The target was the YfcL protein from Gallaecimonas.

Target sequence: MAYQQFLDNIQTQLDDLVVTGSDDDLFASGYLQGHVSLSAGQYELEETEPQVAELKVRVKASLNKAIEAGELNPQDQALVVGLWERVSQ

Starting nanobody, numbered sequentially along the chain: QVQLVESGGGLVQPRGSLRLSCAASGFTLPPIKMSWYRQAPGKEREMVSTILSRSGSTNYSDSVKGRFTISRDNAKNTVYLHMNSLKPEDTAVYYCNAFGLGLYPWGQGTQVTVSS

Computed backbone of the complex, before any changes:
Amino acid sequence: MAYQQFLDNIQTQLDDLVVTGSDDDLFASGYLQGHVSLSAGQYELEETEPQVAELKVRVKASLNKAIEAGELNPQDQALVVGLWERVSQ
Amino acid sequence: QVQLVESGGGLVQPRGSLRLSCAASGFTLPPIKMSWYRQAPGKEREMVSTILSRSGSTNYSDSVKGRFTISRDNAKNTVYLHMNSLKPEDTAVYYCNAFGLGLYPWGQGTQVTVSS
């Protein structure tokens, strides 16, 4: 899957959850959208052709840094990590 | 139009206290996370504190733990940073940031100067 198609597919899935989901879905999708947007934006400013595999590494690193800093309680962590694993396939 | 406006900065003596405010407007949905960052001259912007809207969970950098407290007034869409036991090394421009839902806006910043 091309880089832009991968990113668009993730954004579409997350947007659907923001509109139709529970409070848990709104939180997890909004939180994850923030990390994906930040990682993709920083990556795309570099003078290299963006790759799906590298974006996944960057998003996971961004999430892990926030988790290691203690931003999320265990329930919210599970929601965000699980959602990332589902949408990043 | 989304806006974040910081206020409450100023000149303060060491061991003094200040309260910063960040008024948020123009959001159709509440931000997922609100944060305070700071940037001293010649240094990179660094995280100071965060608060999640859903759980109210807070987080602090090691340099401010036990001295600073972040809080939120949901009715006013305002986030506060209560700063106690201030040190000269806390001198910086303090910025408010909103995060989530594809948004990442910043405020213009408010200067905090702790005299030495």

All structures and outcomes here were computed by comparing predicted complexes, and none was measured.

## Design 1: R54N + S55D

With R54N + S55D in CDR2, predicted affinity fell. The binder's Arg54 had formed salt bridges with target Asp24 and Asp76, hydrogen-bonded to the Asp23 backbone and rested against Phe27, while Ser55 had no steady contact. The variant could not be placed on the target with confidence. Removing a positive charge and adding a negative one probably suited this acidic patch poorly. The starting nanobody remained the baseline.

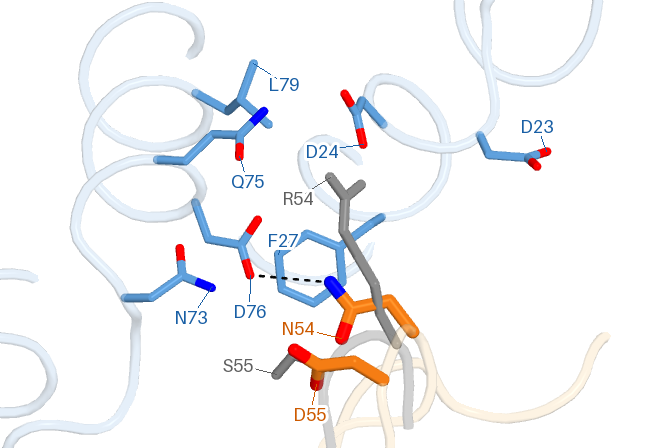
R54N + S55D near target Asp23, Asp24, Phe27 and Asp76, with old side chains in gray, new ones in orange and target residues in blue. Only one of the repeated predictions is pictured each time, with dashes for its possible hydrogen bonds; the discussion ignores those that don't recur across predictions.

## Design 2: I32V + L103S

Computed binding went up sharply with I32V + L103S. In CDR1, Val32 covered the same helical patch as isoleucine had: target Phe27, Gly30 and Tyr31. Position 103 in CDR3 had no steady contact before or after. The binder's Lys33 gained packing against Tyr31 and Leu101 against Ser29, while Arg54 lost its hydrogen bond to Asp23. The smaller valine may have let the loops settle differently, but neither mutation was tested alone. This design became the baseline.

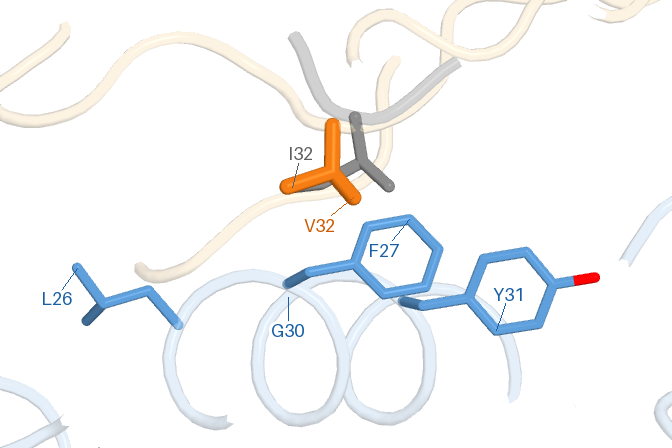
I32V beside target Phe27, Gly30 and Tyr31.

## Design 3: R54K + N59S

The pair R54K + N59S underperformed badly in silico. In the baseline, Arg54 paired with target Asp24 and Asp76, and Asn59 hydrogen-bonded to the Ala69 backbone and lay against Glu71. No reliable binding mode emerged for the variant. Lysine preserves charge but lacks arginine's broad guanidinium group, and serine has less reach than asparagine, so either CDR2 mutation could have been responsible. Both were discarded.

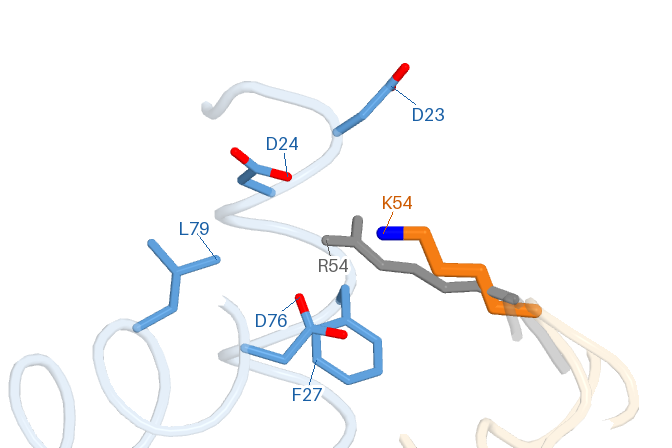
R54K near target Asp24, Phe27 and Asp76.

## Design 4: V32I + F99H

V32I + F99H brought a large predicted loss. The binder's Val32 had sat on target Phe27, Gly30 and Tyr31, and Phe99 in CDR3 on Tyr31, Gly34 and His35, but the variant's placement was uncertain. Glycine leaves an exposed stretch of helix that a phenyl ring can cover, and the more polar histidine may have done this less well. Restoring Ile32 could also have undone part of the earlier gain. The baseline stood.

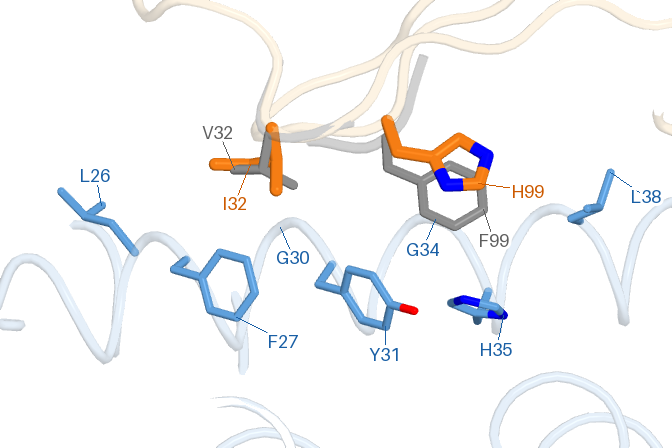
V32I + F99H with target Phe27, Gly30, Tyr31, Gly34 and His35.

## Design 5: T50I + L52T

The nanobody carrying T50I + L52T was predicted to bind much more weakly. Both CDR2 residues had touched target Glu71, and Leu52 had also reached Tyr31. Together the mutations put a nonpolar side chain beside the glutamate and a shorter, polar one beside the aromatic ring. Either mismatch might explain why no dependable complex was obtained, and neither mutation was kept.

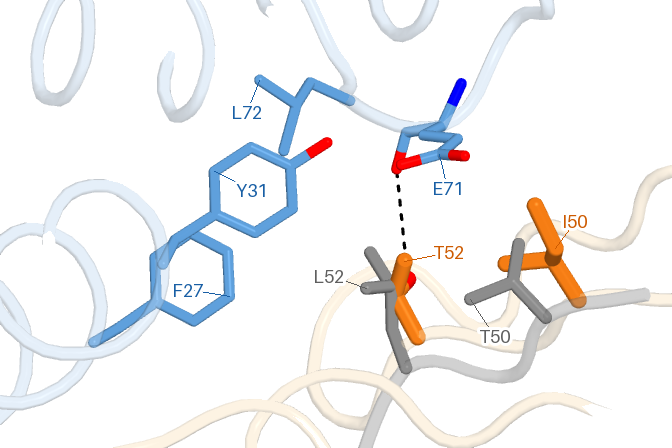
T50I + L52T near target Tyr31 and Glu71.

## Design 6: L29F + L52Y

Predicted affinity dropped steeply with L29F + L52Y. The binder's Leu29 in CDR1 had only grazed target Val18 and Leu26, whereas Leu52 was packed against Tyr31 and Glu71. With larger aromatic residues at both positions, the nanobody had no well-defined placement. Crowding at position 52 was a plausible cause, as was distortion of CDR1 by the phenylalanine. The baseline was unchanged.

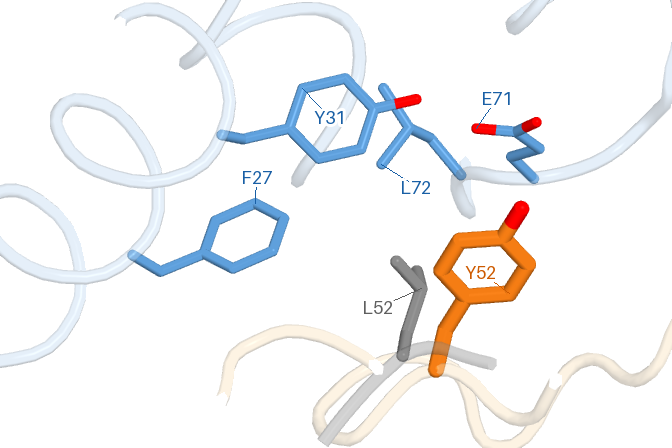
L52Y near target Phe27, Tyr31 and Glu71.

## Design 7: L101F

The single mutation L101F outperformed the baseline in silico. Leu101 in CDR3 had packed against target Val18, Ser29 and Gly30. Phe101 kept Val18 and Gly30, exchanged Ser29 for Leu26, and made a backbone-to-backbone hydrogen bond with Gly30. The binder's Lys33 and Leu52 both lost contact with Tyr31. The broader ring probably filled the nonpolar surface between Val18 and Leu26 more completely, and it was carried forward.

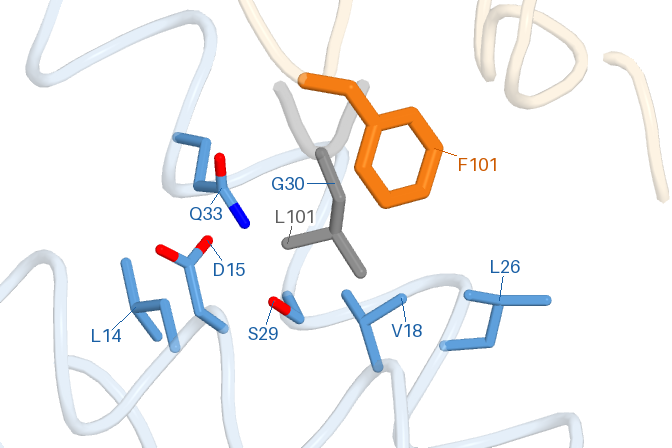
L101F among target Val18, Leu26, Ser29 and Gly30.

## Design 8: F99V + G100L

Computed binding went far down with F99V + G100L, and the complex could no longer be modelled with confidence. In CDR3, Phe99 had spanned target Tyr31, Gly34 and His35, while Gly100 had lightly brushed Gly30 and Gly34. Valine offers much less surface than a ring, and leucine added bulk where the loop ran close to the helix. Lost packing and crowding may both have contributed, and the pair was dropped.

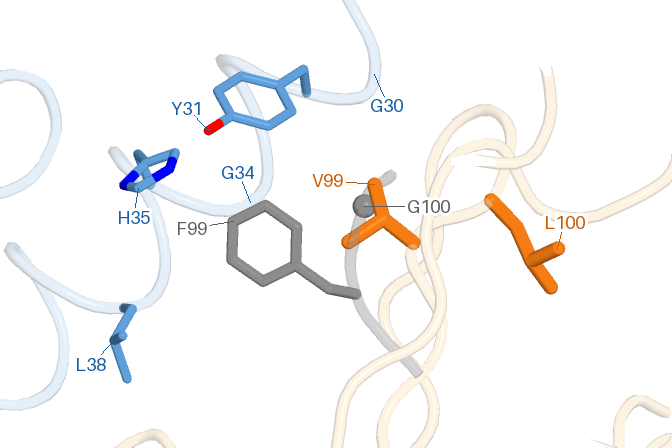
F99V + G100L facing target Gly30, Tyr31, Gly34 and His35.

## Design 9: V32L + G100S

A large predicted loss followed V32L + G100S. The binder's Val32 and Gly100 had both adjoined target Gly30, with the valine also against Phe27 and Tyr31, but the variant gave no trustworthy pose. Leucine is longer than valine and branches farther from the backbone, while serine is less flexible than glycine. Either could have disturbed the close approach to the helix, so the cause stayed unresolved. The baseline was retained.

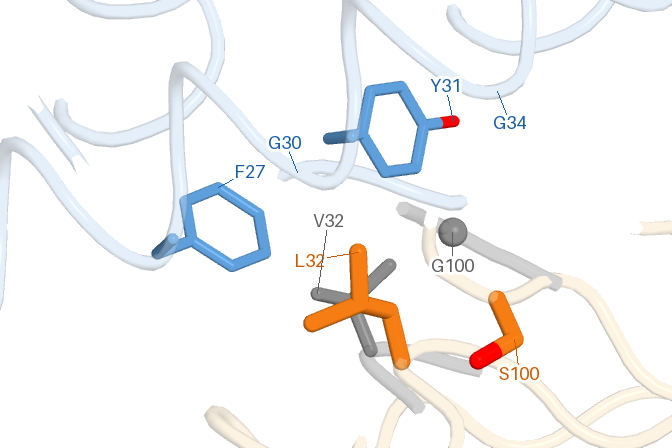
V32L + G100S near target Phe27, Gly30, Tyr31 and Gly34.

## Design 10: V32I + F101H

V32I + F101H lowered predicted affinity. The binder's Ile32 met the same target residues as valine. His101 packed against Val18, Ser29 and Gly30 and hydrogen-bonded to the backbones of Leu26 and Gly30, but lacked phenylalanine's packing against Leu26. Those polar bonds may not have repaid the loss of nonpolar contact, although the extra bulk at position 32 could also have mattered. Neither mutation was adopted.

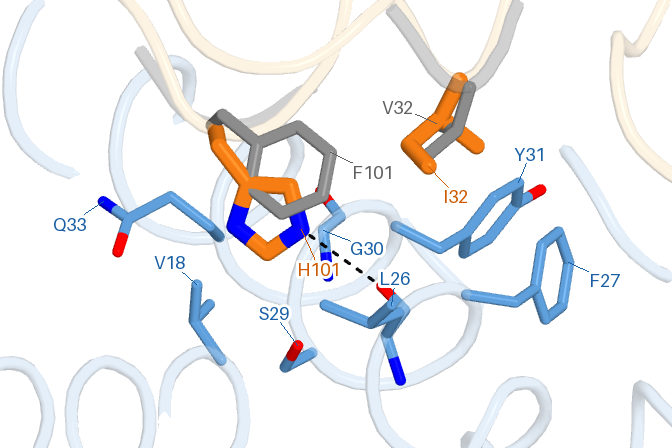
V32I + F101H with target Val18, Leu26, Phe27, Gly30 and Tyr31.

## Design 11: L52I + S53L

With L52I + S53L, the nanobody was predicted to bind more tightly. In this baseline, Leu52 had packed only against target Phe27, whereas Ile52 reached Leu72 as well. Position 53 had no steady contact as serine or leucine, and the binder's Phe101 lost its backbone hydrogen bond to Gly30. Bridging a nonpolar helix residue and a nonpolar loop residue may have helped, though an indirect effect of Leu53 could not be excluded. Both mutations entered the baseline.

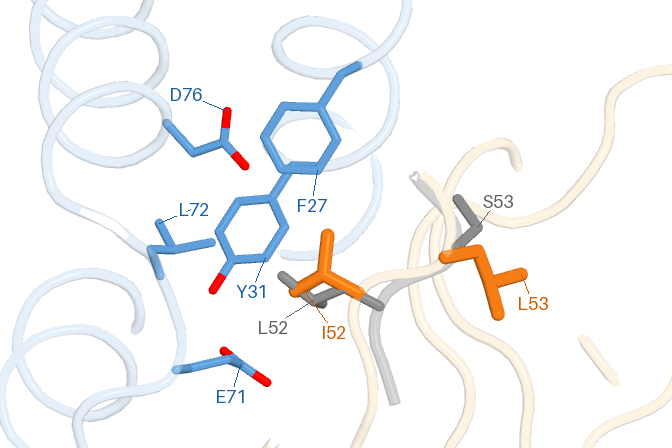
L52I + S53L near target Phe27 and Leu72.

## Design 12: P31I + S57H

P31I + S57H produced a predicted gain. Ser57 in CDR2 had barely reached target Glu71, but His57 lay along the loop residues Glu71, Leu72 and Asn73 and hydrogen-bonded to the Gly70 backbone. The binder's position 31 had no steady contact in either form. Elsewhere, its Pro30 gained contact with Leu26, Asn59 with Gly70 and Phe101 with Ser29, while Leu29 left Val18. Better coverage of the target loop or a reshaped CDR1 could have accounted for the result. This became the new baseline.

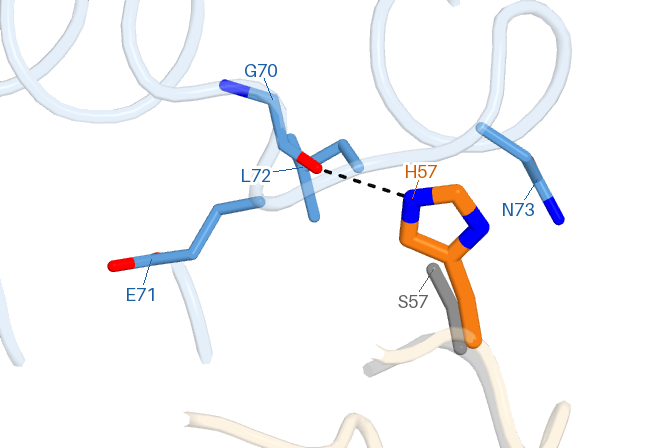
S57H beside target Gly70, Glu71, Leu72 and Asn73.

## Design 13: F99R

On its own, F99R made computed binding fall sharply. The binder's Phe99 had lain against target Tyr31, Gly34 and His35, and with arginine there no convincing complex formed. A flexible, charged side chain was probably a poor substitute for a flat, nonpolar ring on a patch with no acidic partner. This result tied the loss directly to position 99, and phenylalanine was kept.

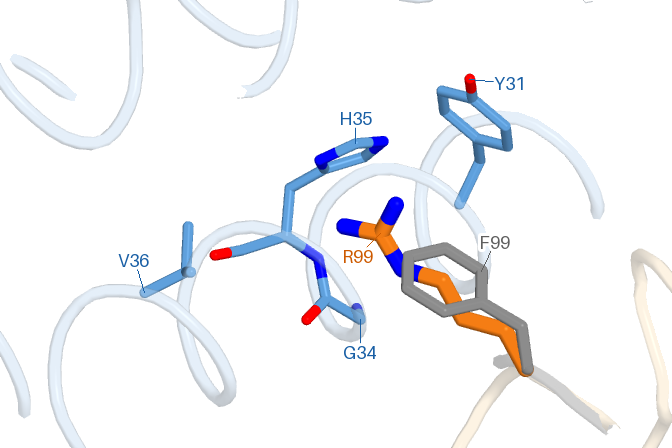
F99R laid onto the earlier design's pose, near target Tyr31, Gly34 and His35.

## Design 14: G100S + F101W

G100S + F101W underperformed the baseline in silico. Ser100 kept only a faint contact with target Gln33, losing glycine's with Gly30 and Gly34. Trp101 extended its packing to Leu14 and Gln33 but gave up Leu26 and the hydrogen bond from its own backbone to Gln33. The binder's Gly102 took over that bond, and Tyr104 reached Gly34 and Leu38. CDR3 seemed to have shifted, and its new contacts evidently did not compensate. The baseline stayed in place.

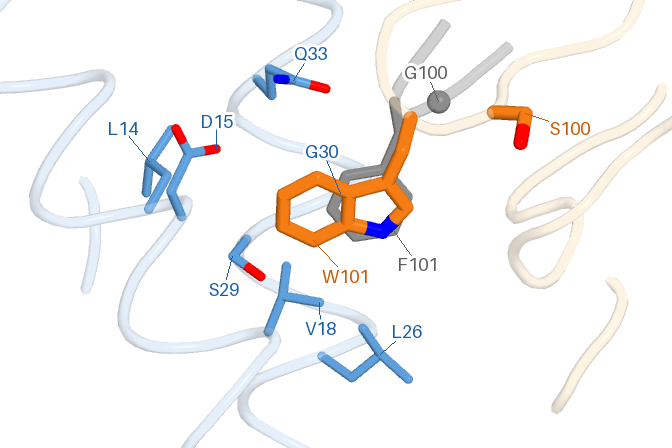
G100S + F101W near target Leu14, Val18, Leu26, Gly30 and Gln33.

## Design 15: H57V

Predicted affinity was essentially unchanged by H57V. The binder's Val57 only skimmed target Gly70, Glu71 and Asn73, without histidine's hydrogen bond or firmer packing. Ile52 switched from Leu72 to Glu71, and Asn59 lost contact with Gly70. The histidine's interactions thus appeared dispensable, which cautioned against crediting them alone for the gain in design 12. His57 remained in the baseline.

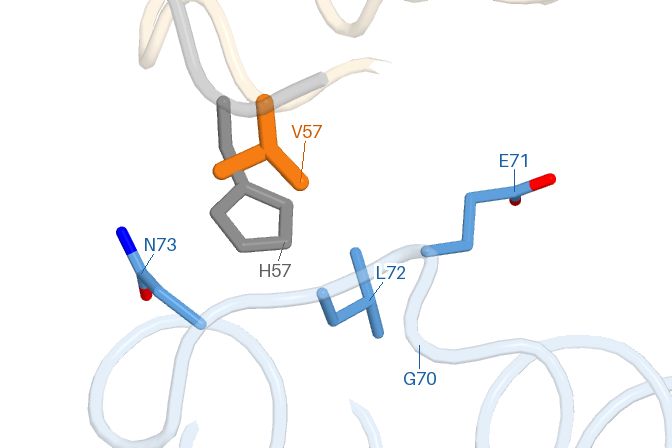
H57V beside target Gly70, Glu71, Leu72 and Asn73.

## Design 16: R54K + G100R

The combination R54K + G100R was predicted to bind far more weakly. The binder's Lys54 preserved the salt bridges to target Asp24 and Asp76 and the packing against Phe27. Arg100 made no steady contact where glycine had brushed Gly30, Gln33 and Gly34, although Tyr104 now touched Gly34. These modest differences did not explain so large a loss. Arginine may have strained CDR3, or lysine may have made weaker salt bridges. Neither was carried forward.

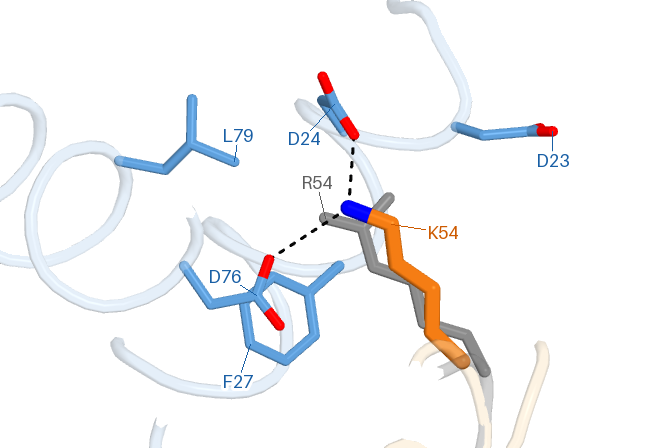
R54K with target Asp24, Phe27 and Asp76.

## The final design and the target's preferences

Design 12 was the best overall, carrying P31I + I32V + L52I + S53L + S57H + L101F + L103S. Its interface was modelled with confidence, and its predicted affinity was far above that of the starting nanobody.

Final sequence: QVQLVESGGGLVQPRGSLRLSCAASGFTLPIVKMSWYRQAPGKEREMVSTIILRSGHTNYSDSVKGRFTISRDNAKNTVYLHMNSLKPEDTAVYYCNAFGFGSYPWGQGTQVTVSS

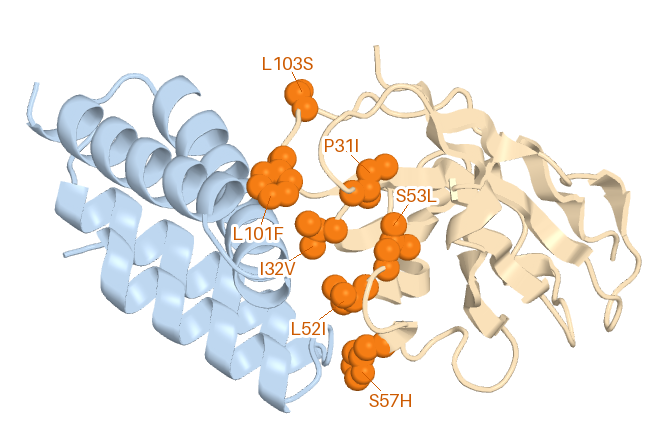
The whole final complex, with the target in pale blue, the binder in pale orange and side chains that differ from the start as orange spheres.

The predictions favored close, nonpolar packing along the target helix from Leu26 to His35. The clearest evidence, from single mutations, was for phenylalanine at binder position 99, over Tyr31, Gly34 and His35, and at position 101, against Val18, Leu26 and Gly30. Paired mutations also pointed to a compact valine at 32, glycine at 100 and an aliphatic residue at 52, preferably isoleucine, against target Phe27 and Leu72.

Around this core, the best design kept Arg54 at target Asp24 and Asp76, Lys33 and Thr50 at Glu71, and Asn59 at the Ala69 backbone, though none was varied alone. Position 57 accepted histidine or valine about equally.

The predictions argued against replacing Phe99, adding a side chain at 100, enlarging Val32, putting polar or aromatic residues at 52, using histidine or tryptophan at 101, and changing Arg54. Most of these warnings came from paired mutations and were therefore tentative.